# A minibinder against a NIPSNAP domain-containing protein

The surface covered by this 92-residue minibinder combined a β-strand of the target, a NIPSNAP domain-containing protein, with the helices beside it. The binder's fourth strand paired with that target strand, while its second helix lay across a mixture of charged and nonpolar side chains. All structures and binding outcomes here were computed predictions, not laboratory measurements.

Target sequence: MILDERTYAIKPAHVRDYLDLYVREGMELQVSHLGHLIGWFTTDTGVVNEVVHMWRFEDAGDRERRRAAMEADPAWQAFRAKAAPYVLEMRSRILRPTAFSPLR

Starting binder sequence: SRMRRIAREAKEAAVALFEELAGGKPPEPVELTVDDGVVARLRARRGENSMAFALTPSGEIAQNFRFPGSGIDLEEEMGRLDRLLLDVVRAN

The predicted pose of the binder on its target:
């Protein structure tokens, strides 16, 4: 099992607008393709105007197949076109659980 | 070595993508490292624009894209780099 941790830096004063757009037009599509959303978060302290979301996959191949299907979906492409102006910086990293992690 | 070939080809792909996203401007000289022979890391930057990756021989990828004010679809371009890097791993 692996996690894809994604962090987006959102245009200042626009996090709520971005989240409203995501819930309305993107979230169901993304969940239908990627399958296992672990969590979706905004920052409370520290670096402001960021969102963090984490997705579980069986392995790198599973992630590749699911993301390729999502990227090919015209509805997802339409959402991304609306969402792109909100996102100033995007980070992604893959995490592997330790032997003691409750998620393994 | 396989990891050095992966790192070199990954650098070429990333530099080409950076130049495309930066309006034809190549990055400043890039840092490419291979940690303990198992991870390739690259950071490419020019002005406010930056792109970075870390890649393992098994195809695990970390990325950071920052192209402020560009209007670039960062999710799309990170997906492009994912595919380019995975192709490099598979070819070697």
């Amino acid at each position: 099992m692996i996690l894809d941790e994604r962090t987006y830096a959102i245009k200042p004063a626009h996090v709520r607008d971005y989240l409203d757009l995501y819930v309305r037009e993107g979230m169901e599509l993304q969940v239908s393709h990627l399958g296992h959303l672990i969590g979706w978060f905004t920052t409370d302290t520290g670096v402001v105007n960021e969102v963090v979301h984490m997705w579980r996959f069986e392995d790198a191949g599973d992630r590749e197949r699911r993301r390729a299907a999502m990227e090919a979906d015209p509805a997802w492409q339409a959402f991304r076109a609306k969402a792109a102006p909100y996102v100033l910086e995007m980070r992604s990293r893959i995490l592997r659980p330790t032997a003691f992690s409750p998620l393994r | 070595s396989r990891m050095r070939r992966i790192a070199r080809e990954a650098k070429e792909a990333a530099v080409a993508l950076f130049e495309e996203l930066a309006g034809g401007k190549p990055p400043e000289p890039v840092e490419l490292t291979v940690d303990d022979g198992v991870v390739a890391r690259l950071r490419a930057r020019r002005g406010e624009n930056s792109m970075a990756f870390a890649l393992t021989p098994s195809g695990e990828i970390a990325q950071n894209f920052r192209f402020p004010g560009s209007g670039i679809d960062l999710e799309e371009e990170m997906g492009r780099l994912d595919r380019l890097l995975l192709d490099v791993v598979r070819a070697n």

Each mutant was built on the working design, the best one up to that point, and compared with it.

## The paired strand and the loop beyond it

The first mutant changed two residues in the binder's fourth strand: asparagine 64 to valine and phenylalanine 65 to methionine. Asn64 had hydrogen-bonded to target Glu89 and rested against target Arg91, while Phe65 had shared a backbone hydrogen bond with target Met90. Per the model, the pair probably enhanced recognition of the target, and both were kept. Val64 lay against Glu89 and Arg91, and Met65 retained the backbone bond. Valine's preference for strands may have helped, but this mutant could not separate the two substitutions.

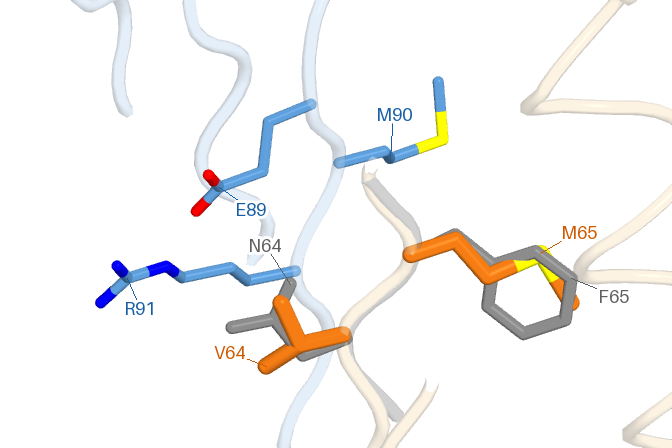
Asparagine 64 to valine and phenylalanine 65 to methionine, with old side chains in gray, new ones in orange, and target Glu89, Met90 and Arg91 in blue. The close-ups each come from a single predicted structure, whose polar contacts are dashed; the text follows the consensus of the predictions, so the two can differ.

Glycine 69 to asparagine altered a binder loop residue that had no lasting contact with the target. With it installed, the binder was predicted to bind about equally well, and Gly69 stayed. The asparagine found no regular partner either, which probably explains the indifference.

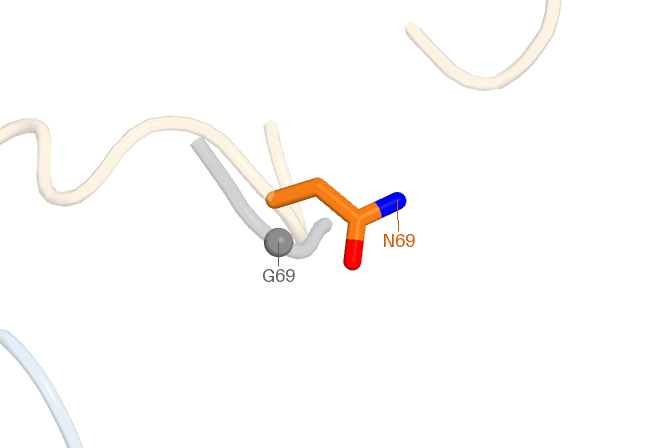
Glycine 69 to asparagine, with no target residue near enough to be drawn.

In the same loop, aspartate 73 to glycine removed a side chain that had formed a salt bridge with target Arg80 and touched target Ala84. Predicted binding was judged far worse than that of the working design, and the mutant was discarded. It could not be placed on the target with confidence. Losing the charge pair and making the loop more flexible may both have contributed.

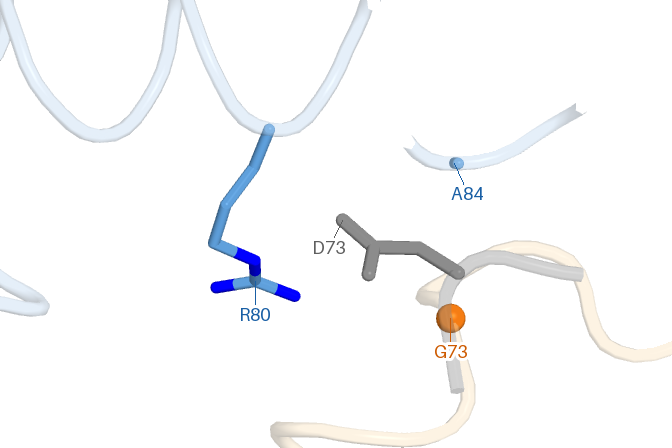
Aspartate 73 to glycine, shown with target Arg80 and Ala84.

## The second helix and the ends of the strand

Arginine 83 to leucine, in the binder's second helix, replaced the salt-bridge partner of target Glu71. The computed verdict was reduced binding, so Arg83 remained. Leu83 made no persistent contact, and two others disappeared: binder Glu76 with target Arg80, and binder Leu86 with target Glu64. The salt bridge may have helped seat the helix at this stage.

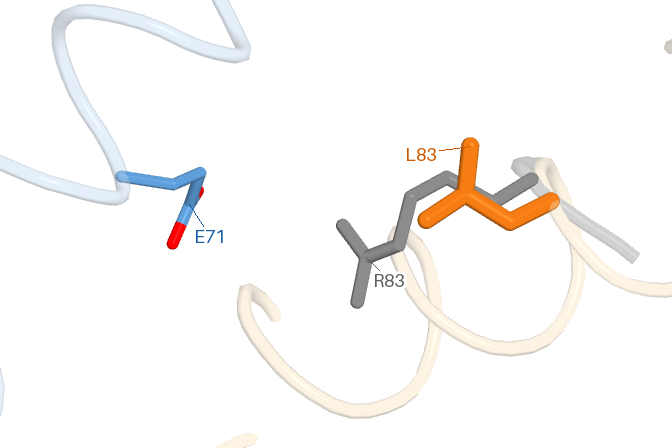
Arginine 83 to leucine, shown with target Glu71.

Phenylalanine 67 to methionine changed the end of the binder's fourth strand, where the old residue had only grazed target Leu88. The model indicated that this probably impaired recognition severely, and Phe67 was retained. No reliable bound arrangement emerged. So slight a contact did not explain the loss, although the ring may have supported the binder's own fold.

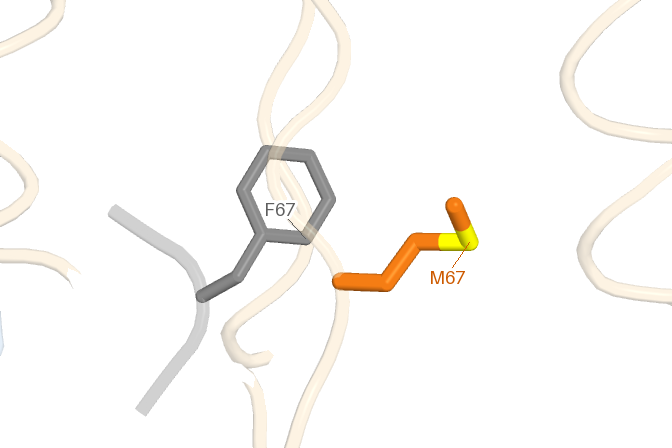
Phenylalanine 67 to methionine, overlaid on the earlier design's pose, with no target residue close enough to show.

Toward the other end of that strand, glutamate 60 to leucine replaced a residue that had lain against target Arg96 and formed a salt bridge with it. With leucine installed, the binder was expected to be far superior, and it became the working design. Leu60 merely brushed target Ile94, and binder Ala62 lost its contact with target Arg93. These contacts did not account for the gain. One possibility is that the carboxylate paid more for shedding water than its salt bridge returned.

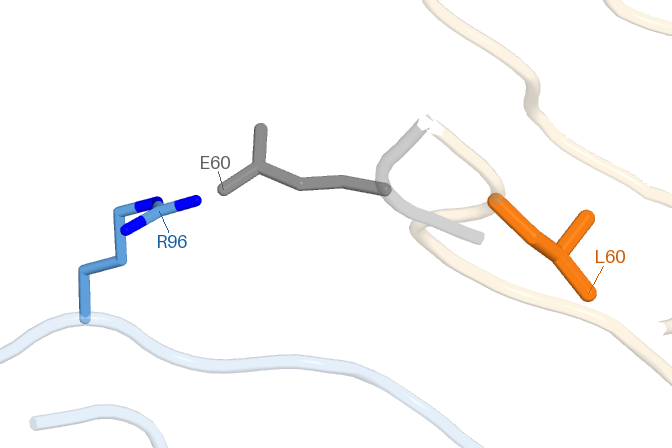
Glutamate 60 to leucine, shown with target Arg96.

## Around target Met90

Methionine 65 to phenylalanine restored the binder's original residue at a position whose backbone bonded to target Met90. Against the working design, its predicted binding was judged worse, and Met65 stayed. The backbone bond survived, but binder Glu76 lost contact with target Arg80. This reversal showed that the model preferred methionine in its own right, perhaps because a flexible chain fitted better than a rigid ring.

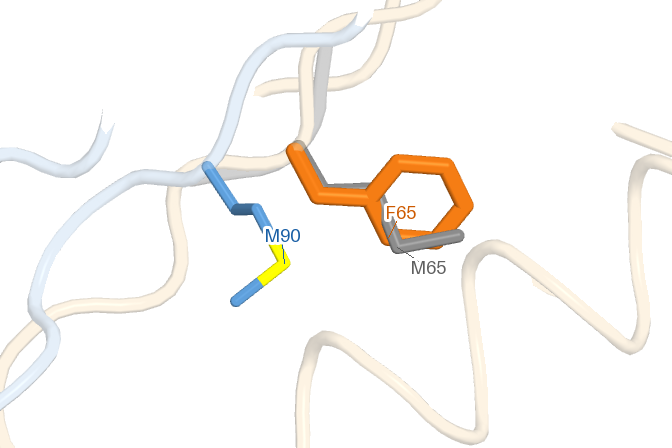
Methionine 65 to phenylalanine, shown with target Met90.

The next mutant combined methionine 65 to alanine with isoleucine 72 to methionine. Binder Met65 had made the backbone bond to target Met90, and Ile72, in the loop, had just reached target Ala84. The model's verdict was greatly reduced binding, and neither was kept. Both contacts persisted, but binder Val64, Leu74 and Met78 parted from target Glu89, Val87 and Arg91, respectively. A cavity left by alanine could have loosened the packing, though the substitution at 72 could also have been responsible.

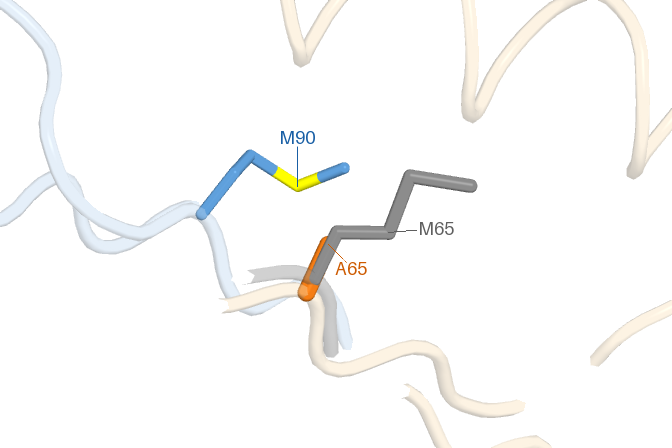
Methionine 65 to alanine, shown with target Met90.

Leucine 74 to phenylalanine enlarged a residue at the start of the binder's second helix that had nestled against target Val87, Glu89 and Met90. Per the model, this probably impaired recognition, so Leu74 remained. Phe74 kept all those neighbours and added target Leu88. Touching more residues need not mean fitting better, and the ring may have been an awkward shape for the space.

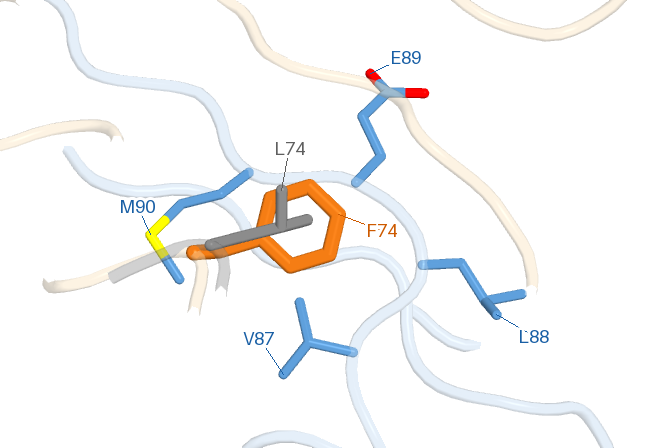
Leucine 74 to phenylalanine, shown with target Val87, Leu88, Glu89 and Met90.

## Near target Arg63, Glu64 and Ile94

Aspartate 82 to glutamate lengthened the binder helix residue that formed a salt bridge with target Arg63. The resulting binder was predicted to be roughly equivalent, and Asp82 stayed. Glu82 made the same bridge, suggesting that this charge pair could accommodate an extra methylene group.

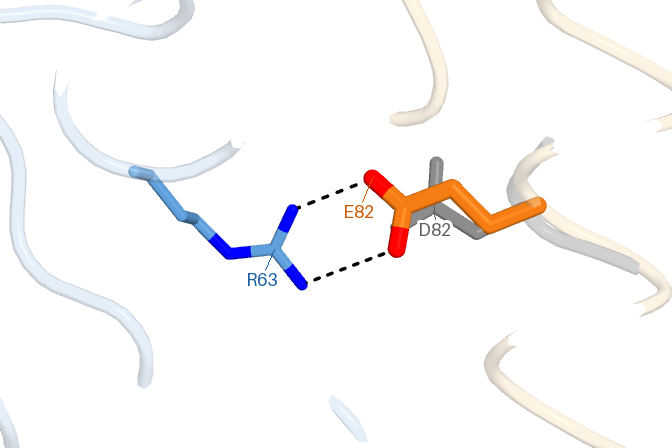
Aspartate 82 to glutamate, shown with target Arg63.

Leucine 60 to arginine replaced the binder strand residue that had lightly touched target Ile94. Its modelled binding was judged better, and the mutant became the working design. Arg60 hydrogen-bonded to target Ser92, including its backbone, despite lying near the like charge of target Arg63. Those bonds plausibly outweighed the repulsion. Both leucine and arginine had now surpassed glutamate, consistent with a site poorly suited to an acid.

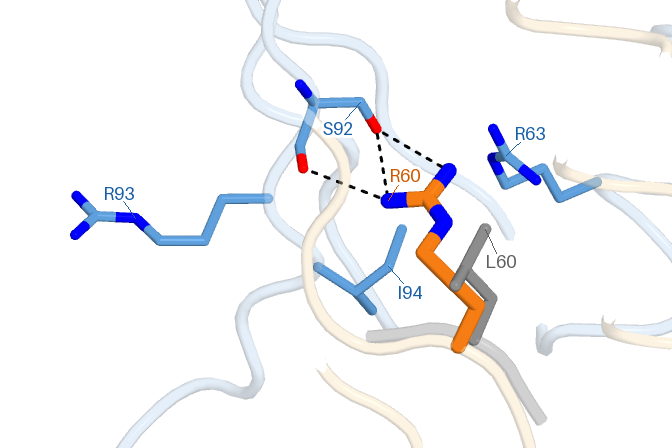
Leucine 60 to arginine, shown with target Arg63, Ser92, Arg93 and Ile94.

Next door, isoleucine 61 to aspartate changed a binder residue whose backbone hydrogen-bonded to that of target Ile94. The predicted verdict was sharply reduced binding, and Ile61 was retained. The model found no convincing placement for the mutant. Aspartate has the same backbone groups but favors strands much less than isoleucine does, so it may have undermined the conformation needed for pairing.

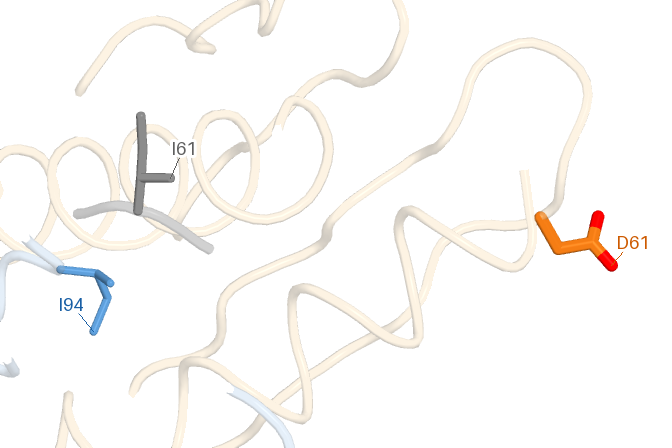
Isoleucine 61 to aspartate, overlaid on the earlier design's pose beside target Ile94.

Arginine 90 to lysine, late in the binder's second helix, exchanged the salt-bridge partner of target Glu64. According to the model, this probably left recognition intact, and the working design kept Arg90. Lys90 formed the same bridge, so either positive group appeared sufficient.

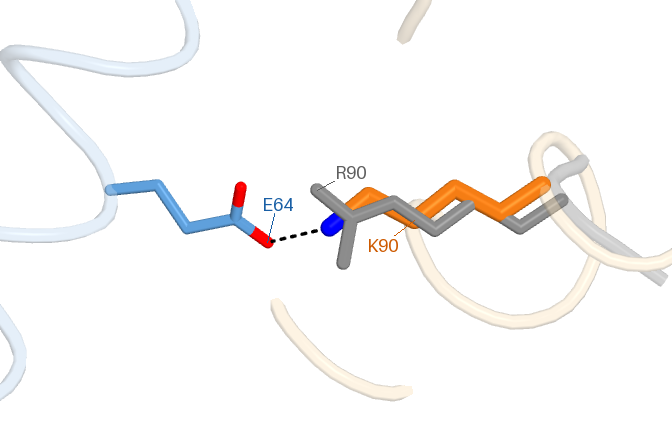
Arginine 90 to lysine, shown with target Glu64.

## From target Arg80 to the paired strand

Aspartate 73 to phenylalanine was tried together with methionine 78 to serine. Binder Asp73 had lain against target Arg80 and Ala84, pairing its charge with the arginine, while Met78 in the binder helix had covered target Met90 and Arg91. With both installed, the binder was expected to be far inferior, and the pair was dropped. Its position on the target was uncertain. Losing a salt bridge and nonpolar packing together was a plausible cause, but the share of each was unknown.

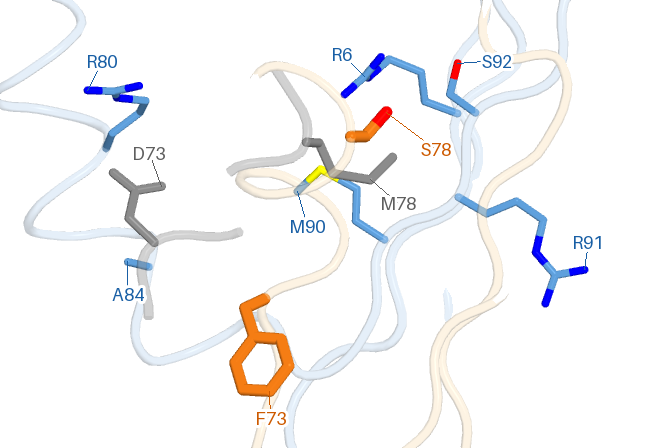
Aspartate 73 to phenylalanine and methionine 78 to serine, overlaid on the earlier design's pose with target Arg6, Arg80, Ala84, Met90, Arg91 and Ser92.

Methionine 65 to arginine put a charge on the binder residue whose backbone paired with target Met90. Predicted binding was judged far worse, and Met65 again stayed. No dependable complex was obtained. Taken with the phenylalanine and alanine mutants, this suggested a need for a flexible, medium-sized nonpolar side chain, a preference the backbone bond alone did not explain.

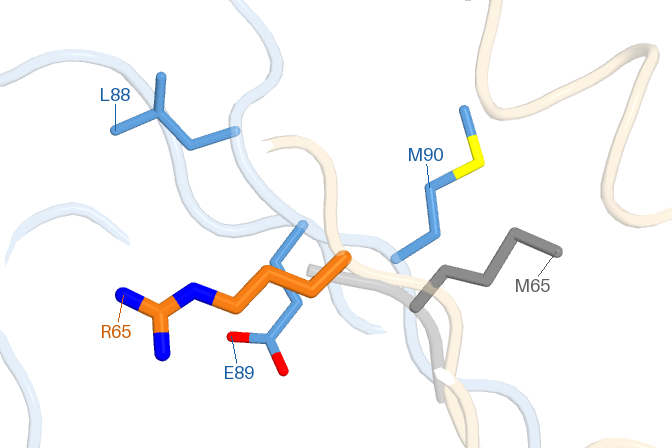
Methionine 65 to arginine, shown with target Leu88, Glu89 and Met90.

Arginine 66 to tyrosine replaced a binder strand residue that had rested on target Glu89 and formed a salt bridge with it. The computed verdict was much weaker binding, so Arg66 remained. Tyr66 touched target Leu88 and Glu89 but offered no positive charge. Leu88 also lost its backbone hydrogen bond to binder Phe67 and its contact with binder Pro68, suggesting that the salt bridge had helped fasten this end of the strand.

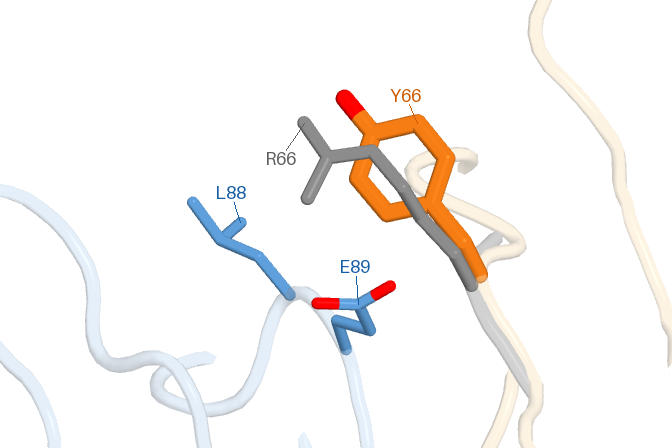
Arginine 66 to tyrosine, shown with target Leu88 and Glu89.

Glutamate 75 to tyrosine changed a residue early in the binder's second helix. Glu75 had formed salt bridges with target Arg6 and Arg67, hydrogen-bonded to target Tyr8, and touched target Trp76, Arg80 and Met90. Per the model, the substitution probably enhanced recognition, and it was kept. Tyr75 settled among target Tyr8, Trp76, Phe79, Arg80, Ala83, Ala84, Val87 and Met90, and hydrogen-bonded to target Tyr18. Filling this largely aromatic and nonpolar pocket, with a partner for the hydroxyl, apparently outweighed the lost salt bridges.

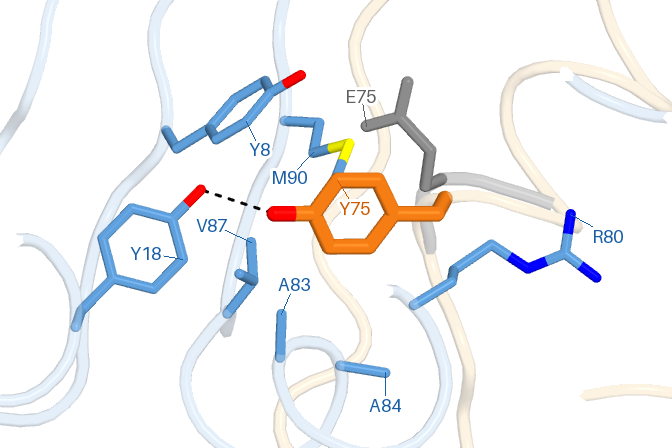
Glutamate 75 to tyrosine, shown with target Tyr8, Tyr18, Arg80, Ala83, Ala84, Val87 and Met90.

## The whole interface

The best design overall carried asparagine 64 to valine, phenylalanine 65 to methionine, glutamate 60 to arginine by way of leucine, and glutamate 75 to tyrosine. It was predicted to bind far better than the starting design, and its interface was modelled with confidence.

Final binder sequence: SRMRRIAREAKEAAVALFEELAGGKPPEPVELTVDDGVVARLRARRGENSMAFALTPSGRIAQVMRFPGSGIDLYEEMGRLDRLLLDVVRAN

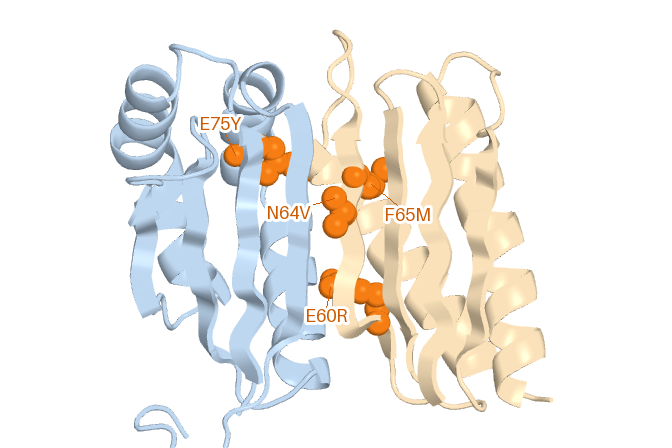
The final complex, with the target in pale blue, the binder in pale orange, and side chains that differ from the start as orange spheres.

The predictions favored a binder that paired a strand with the target, using the backbones of binder residues 61, 63, 65 and 67 against target Ile94, Ser92, Met90 and Leu88. Along that binder strand they preferred arginine, or failing that leucine, over glutamate at 60, along with isoleucine at 61, flexible nonpolar methionine at 65, arginine at 66 to meet target Glu89, and phenylalanine at 67. Val64 was carried along but never tested alone.

Beyond the strand, they favored binder Asp73 beside target Arg80, Leu74 against target Met90, and Tyr75 in the pocket reaching target Tyr18. Binder Met78 added nonpolar packing, although its contribution was not isolated. Either acid served at binder position 82, and either arginine or lysine at 90. Arginine was preferred to leucine at 83, though its salt bridge was absent from the final interface.

The predictions argued against aspartate at binder position 61, a ring or a positive charge at 65, tyrosine at 66, methionine at 67, removal of the acid at 73, and phenylalanine at 74.